User: What chemical problem does this site on the 3-oxoacyl-ACP synthase of Reichenbachiella pose for a minibinder?

Target: MSQQVCHIKWNADGLIVDGQQADLLPHEGGLKELLAAYYKSLGLNYPKFHKMDNLSKLGVLGVAMLSAQYDLSAYADDAIAMHFQNASASLDTDWVHQQNINEGKAASPANFVYTLPNIVLGEIAIRNKWYGENLFVVADSFDLERWMKTNQVLFDQNKAEAVLGGWVEVLEEKFELELYFVVKQ

Starting binder: NPNERPAVNVEIRAKDGIRYPFLFLIPPDQEPTQERVEARARESRAFLEELGVRIRSVEAGLISIVR

Here is the predicted structure of the unmutated complex.
């Protein structure tokens, strides 16, 4: 069985960290500008962030917020598995990529890689130097009980000591993040 | 290339339509070989089978994540 250690819920209406309401940062503009404001506020030193797609930015910021609450550096580099889900996959990035093609712009090589929804896991892993198990699930909705059951298989197979993940969604300037950090008991 | 991070990407599609894209960053001291791709594909398939997932397809390969 596993124990929930940290929980973050973040969308346009609020930010809750372990049940505590946090103030939302002011920003001008859309989602890109909102994510940049949080990058600055959290003091991330990861310049590649500004070249990532919005889904990857959201995931990186969510993990950074969680790392401020719970010391993830205590785990070996393969001990934390990541298990993220959404419904939209990479549709937000796919739409931007298609609009650039339709407008005759040069295709961006970095943008091509972001047409894979699990690239958010790669960006988090690179930033944190994690080499553990990673899973992304494209499903209609998030079911916490089923998410926990999937994680239990990782624990039973000794493939992880903890799991970080949950729901990460971006579409049409809307976003939703719900992250959990759970540890093997 | 020092600006690239190799990874194994394993896309598994279930018979019920759910997609399970796995991604495995390759540590800097390991080579991105076809053997690693095949091993990760087998492991990912076995993991989902343990969960009771009925598998439609498995596609795997190397990708590069530009740093």

Advisor: A binder must satisfy the backbone hydrogen-bonding groups of an exposed strand, cover hydrophobic side chains on that strand and nearby helices, and accommodate the charges around them. The starting binder pairs its second strand with the target's at Phe136 and Val138. All structures and binding outcomes here are computed predictions, not measurements.

User: Taking the best design so far as the incumbent, how does the swap I26K compare?

Advisor: It brings a large predicted loss. The binder's loop residue Ile26 only grazes target Tyr131, as does the lysine, so the contacts do not explain the drop.

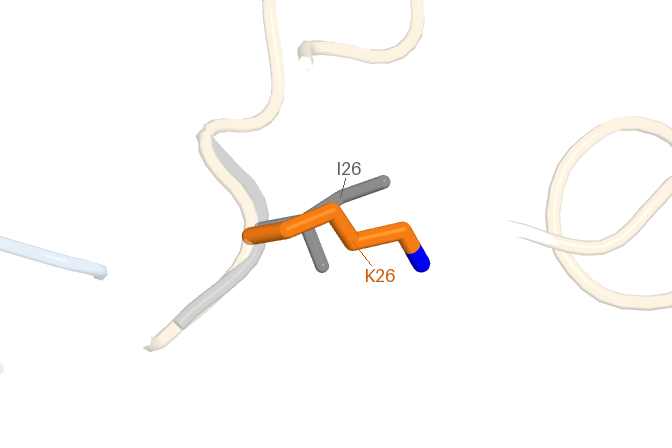
I26K, with no target residue near enough to draw; close-ups show the old side chain in gray, the new in orange and target residues in blue. The close-ups each come from a single predicted structure, whose polar contacts are dashed; the text follows the consensus of the predictions, so the two can differ.

User: What about R67L?

Advisor: A loss is predicted. At the binder's C-terminus, arginine and leucine both rest against target Ile126, leaving the cause unclear.

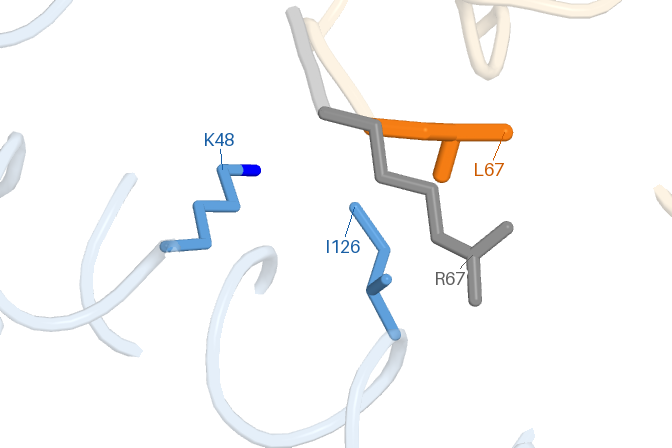
R67L beside target Lys48 and Ile126.

User: And Y20M?

Advisor: The predicted loss is large, and the start remains the incumbent. Tyr20, on the binder's second strand, lies across target Leu135 and Val137. Methionine keeps only Val137, although binder Leu23 picks up target Gly122. A broad aromatic ring probably covers this hydrophobic patch better than a flexible chain.

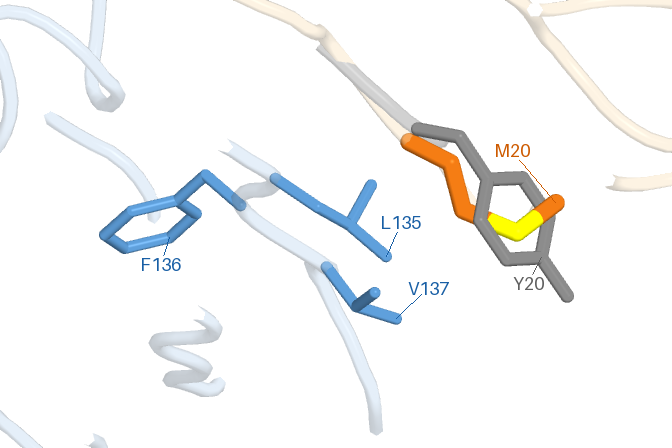
Y20M with target Leu135, Phe136 and Val137.

User: What does P27R do?

Advisor: It gives a large predicted gain, making this design the incumbent. In the binder's loop, Pro27 leans on target Tyr131. Arginine keeps that contact and adds salt bridges to target Asp77 and Asp78, while binder Leu23 gains a hydrogen bond between its backbone and that of target Asn134. Bringing a positive charge to the acidic loop is the likely benefit.

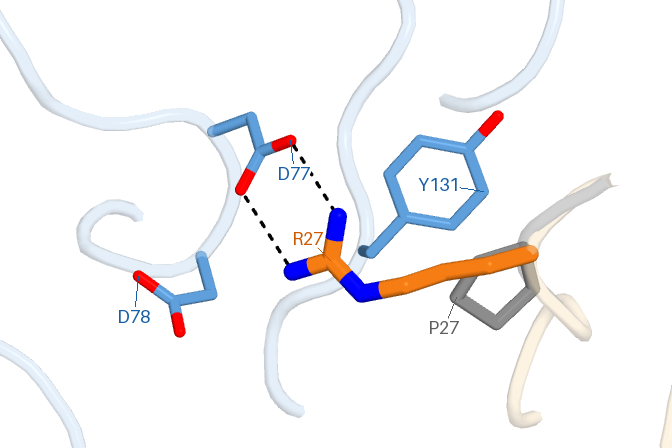
P27R with target Asp77, Asp78 and Tyr131.

User: How does R5Q fare?

Advisor: This swap is a predicted gain and is carried forward. On the binder's first strand, glutamine meets target Ile126 as arginine does, and binder Leu23 loses its packing against target Asn118. Neither observation accounts for the improvement.

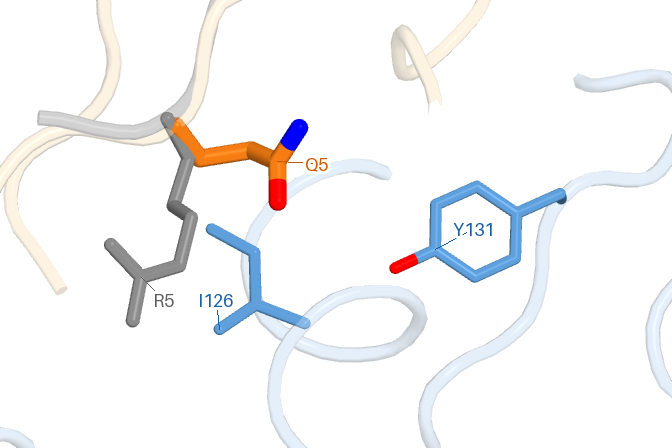
R5Q near target Ile126 and Tyr131.

User: What happens with P21F and V66E together?

Advisor: The pair yields a predicted gain, and both join the incumbent. On the binder's second strand, Phe21 preserves the backbone pairing with target Phe136, while its packing shifts from target Asn118 and Phe136 to Pro117, Asn118 and Val138. On the third strand, Glu66 retains valine's backbone hydrogen bond to target Lys48.

Elsewhere, binder Ile18 and Ile63 now reach target Ala139 and Leu116, respectively, and binder Phe22 loses its backbone hydrogen bond to target Asn118. The larger ring may fill the surface better, but neither swap can be credited alone.

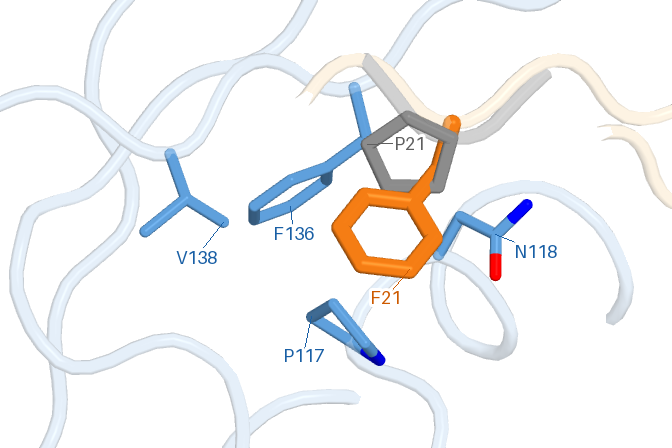
P21F among target Pro117, Asn118, Phe136 and Val138.

User: And I65M?

Advisor: Predicted binding is about the same, so the incumbent stays. Ile65, on the binder's third strand, sits against target Ile119 and Ile126. Methionine also touches Gly122 and Glu123 of that helix, with no evident benefit.

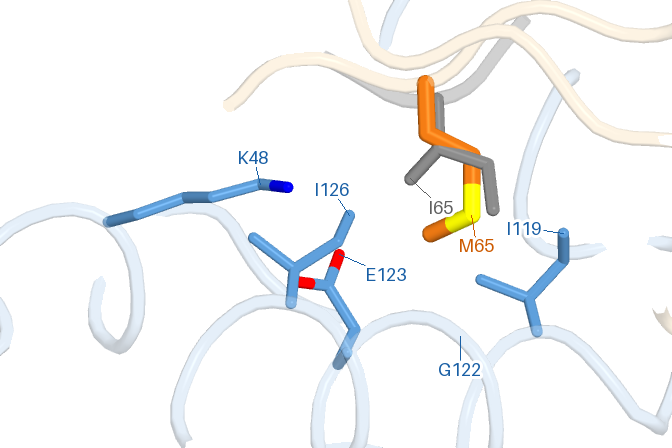
I65M with target Ile119, Gly122, Glu123 and Ile126.

User: What comes of R67K?

Advisor: Neither a gain nor a loss is predicted. In this incumbent, Arg67 only brushes target Lys48 and Ile126, and lysine does likewise with the same charge.

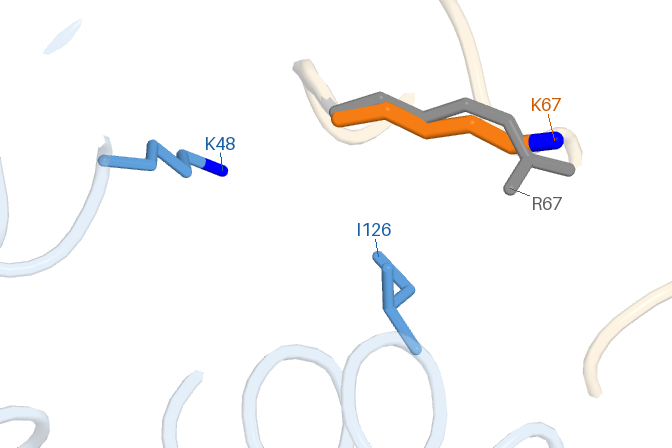
R67K near target Lys48 and Ile126.

User: How about I65V?

Advisor: The prediction holds level. The shorter valine keeps target Ile126 but gives up Ile119, and binder Leu25 also slips off Ile126. This patch seems to tolerate hydrophobic side chains of several sizes.

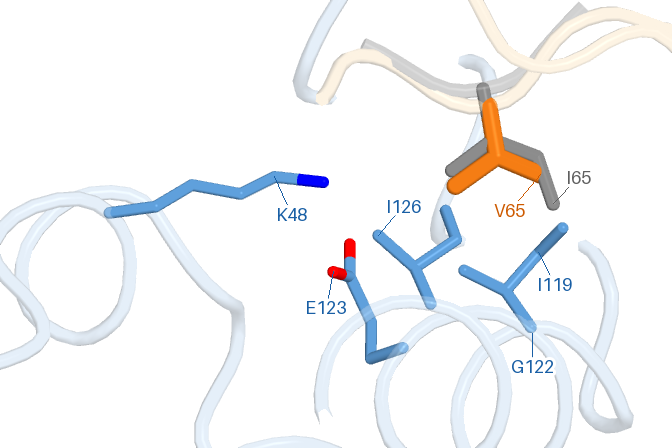
I65V with target Ile119, Gly122, Glu123 and Ile126.

User: And R67Y?

Advisor: It makes little predicted difference. Tyrosine settles against target Ile126, which the binder's arginine only skims, but the closer contact does not displace the incumbent.

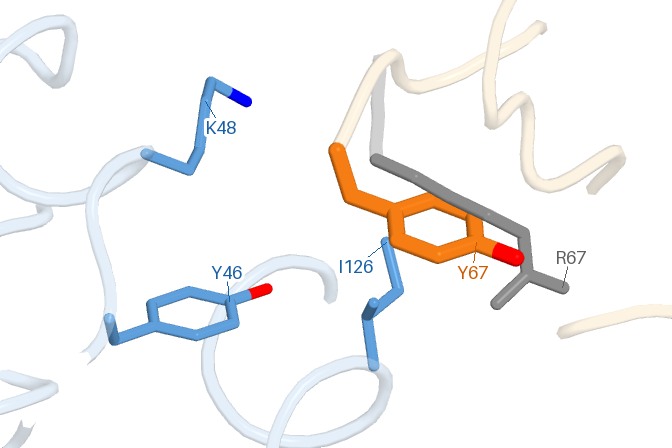
R67Y beside target Tyr46, Lys48 and Ile126.

User: Where does L23S land?

Advisor: About even with the incumbent in predicted binding. Serine keeps the binder's second strand paired with target Asn134, though another backbone hydrogen bond to that residue disappears. By this stage, the position appears to work mainly through its backbone.

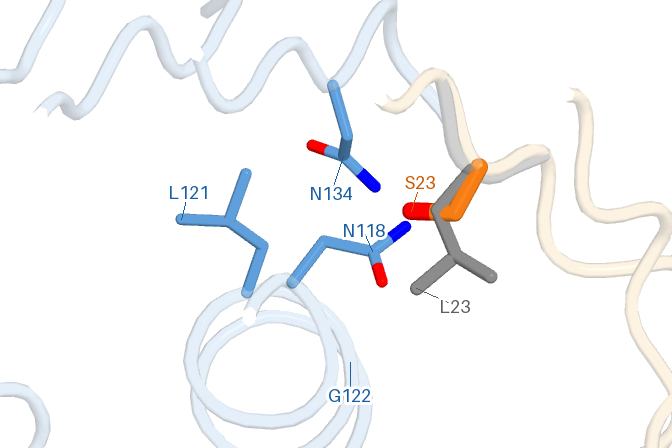
L23S with target Asn118, Leu121, Gly122 and Asn134.

User: What is the effect of E43D?

Advisor: No real change is predicted. Glu43, on the binder's helix, forms a salt bridge with target Lys159 while lying near the like-charged target Glu133. Aspartate loses the packing against Lys159 but retains both the bridge and the acidic neighbour.

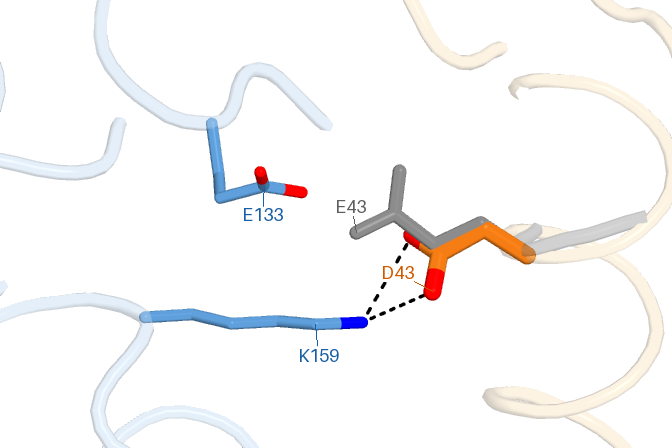
E43D with target Glu133 and Lys159.

User: And F22Y?

Advisor: This design is a predicted tie. Either ring on the binder's second strand covers target Leu135. With tyrosine, the backbone hydrogen bond to target Asn118 returns, but the incumbent keeps Phe22.

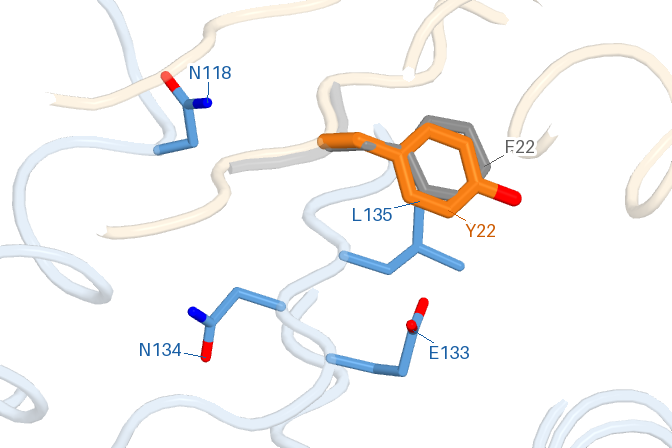
F22Y with target Asn118, Glu133, Asn134 and Leu135.

User: What about Y20F with R67P?

Advisor: Together they leave predicted binding essentially unchanged. Binder Phe20 spans target Leu135 and Val137 as tyrosine does, suggesting that the ring matters more than the hydroxyl. Binder Pro67 stays in faint contact with target Lys48 and loses arginine's light touch on Ile126.

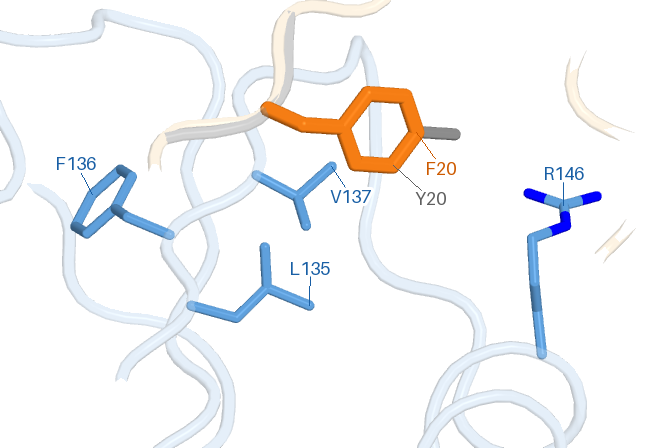
Y20F with target Leu135, Phe136, Val137 and Arg146.

User: How do F24D and S64Y fare together?

Advisor: They cause a large predicted loss. Binder Phe24, on the second strand, and Ser64, on the third, lightly touch target Glu133 and Val113, respectively. Neither replacement holds a consistent contact, and binder Arg27 loses its salt bridge to target Asp78. Aspartate may be unwelcome near Glu133, or either swap may disturb the binder's sheet, but their effects cannot be separated.

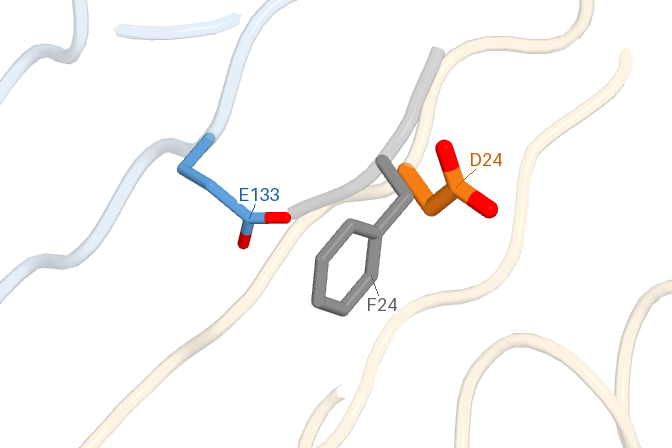
F24D near target Glu133.

User: And E43I?

Advisor: The prediction hardly moves, and the incumbent stands. Isoleucine gives up the salt bridge to target Lys159, and binder Arg40 loses its own to target Glu133. Removing the repulsion between binder Glu43 and target Glu133 may offset those costs.

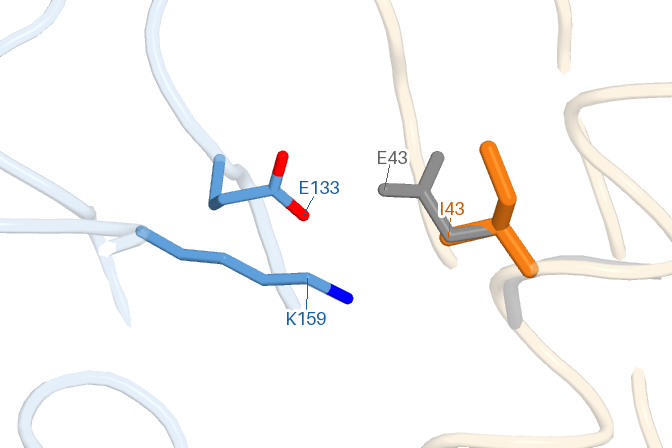
E43I with target Glu133 and Lys159.

User: Which design is best overall?

Advisor: The one carrying R5Q, P21F, P27R and V66E, a large predicted gain over the start, with a confidently modelled interface.

Final binder: NPNEQPAVNVEIRAKDGIRYFFLFLIRPDQEPTQERVEARARESRAFLEELGVRIRSVEAGLISIER

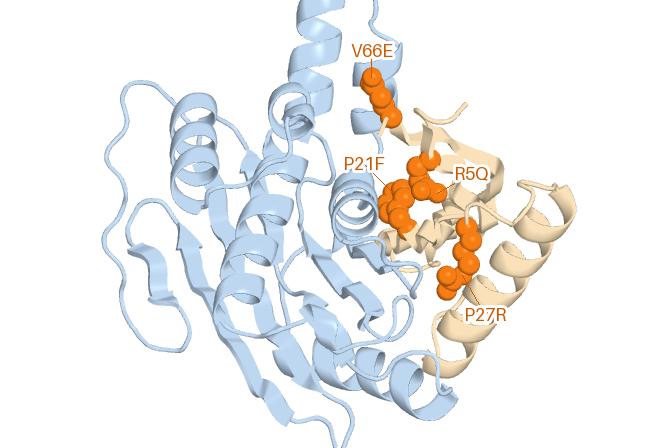
The whole final complex, with the target pale blue, the binder pale orange and side chains that differ from the start as orange spheres.

User: So what does this target want from a binder?

Advisor: The predictions favor a strand whose backbone, at binder positions 19, 21 and 23, pairs with target Val138, Phe136 and Asn134. The clearest side-chain preferences are an aromatic ring at binder position 20, over target Leu135 and Val137, and arginine at 27, reaching target Asp77 and Asp78. Glutamine is favored over arginine at binder position 5, while Phe21 and Glu66 are supported only as a pair.

Hydrophobic packing flanks that strand in the model: binder Leu25 and Ile65 meet the target helix bearing Ile126, and binder Phe47 and Leu51 meet the one bearing Thr150 and Val153. Of these, only position 65 is varied, and it accepts methionine or valine. Binder positions 22, 23 and 43 also have some latitude, as does 67 in the final design.

The predictions argue against methionine at 20, lysine at 26, Asp24 combined with Tyr64 and, at least in the starting binder, leucine at 67.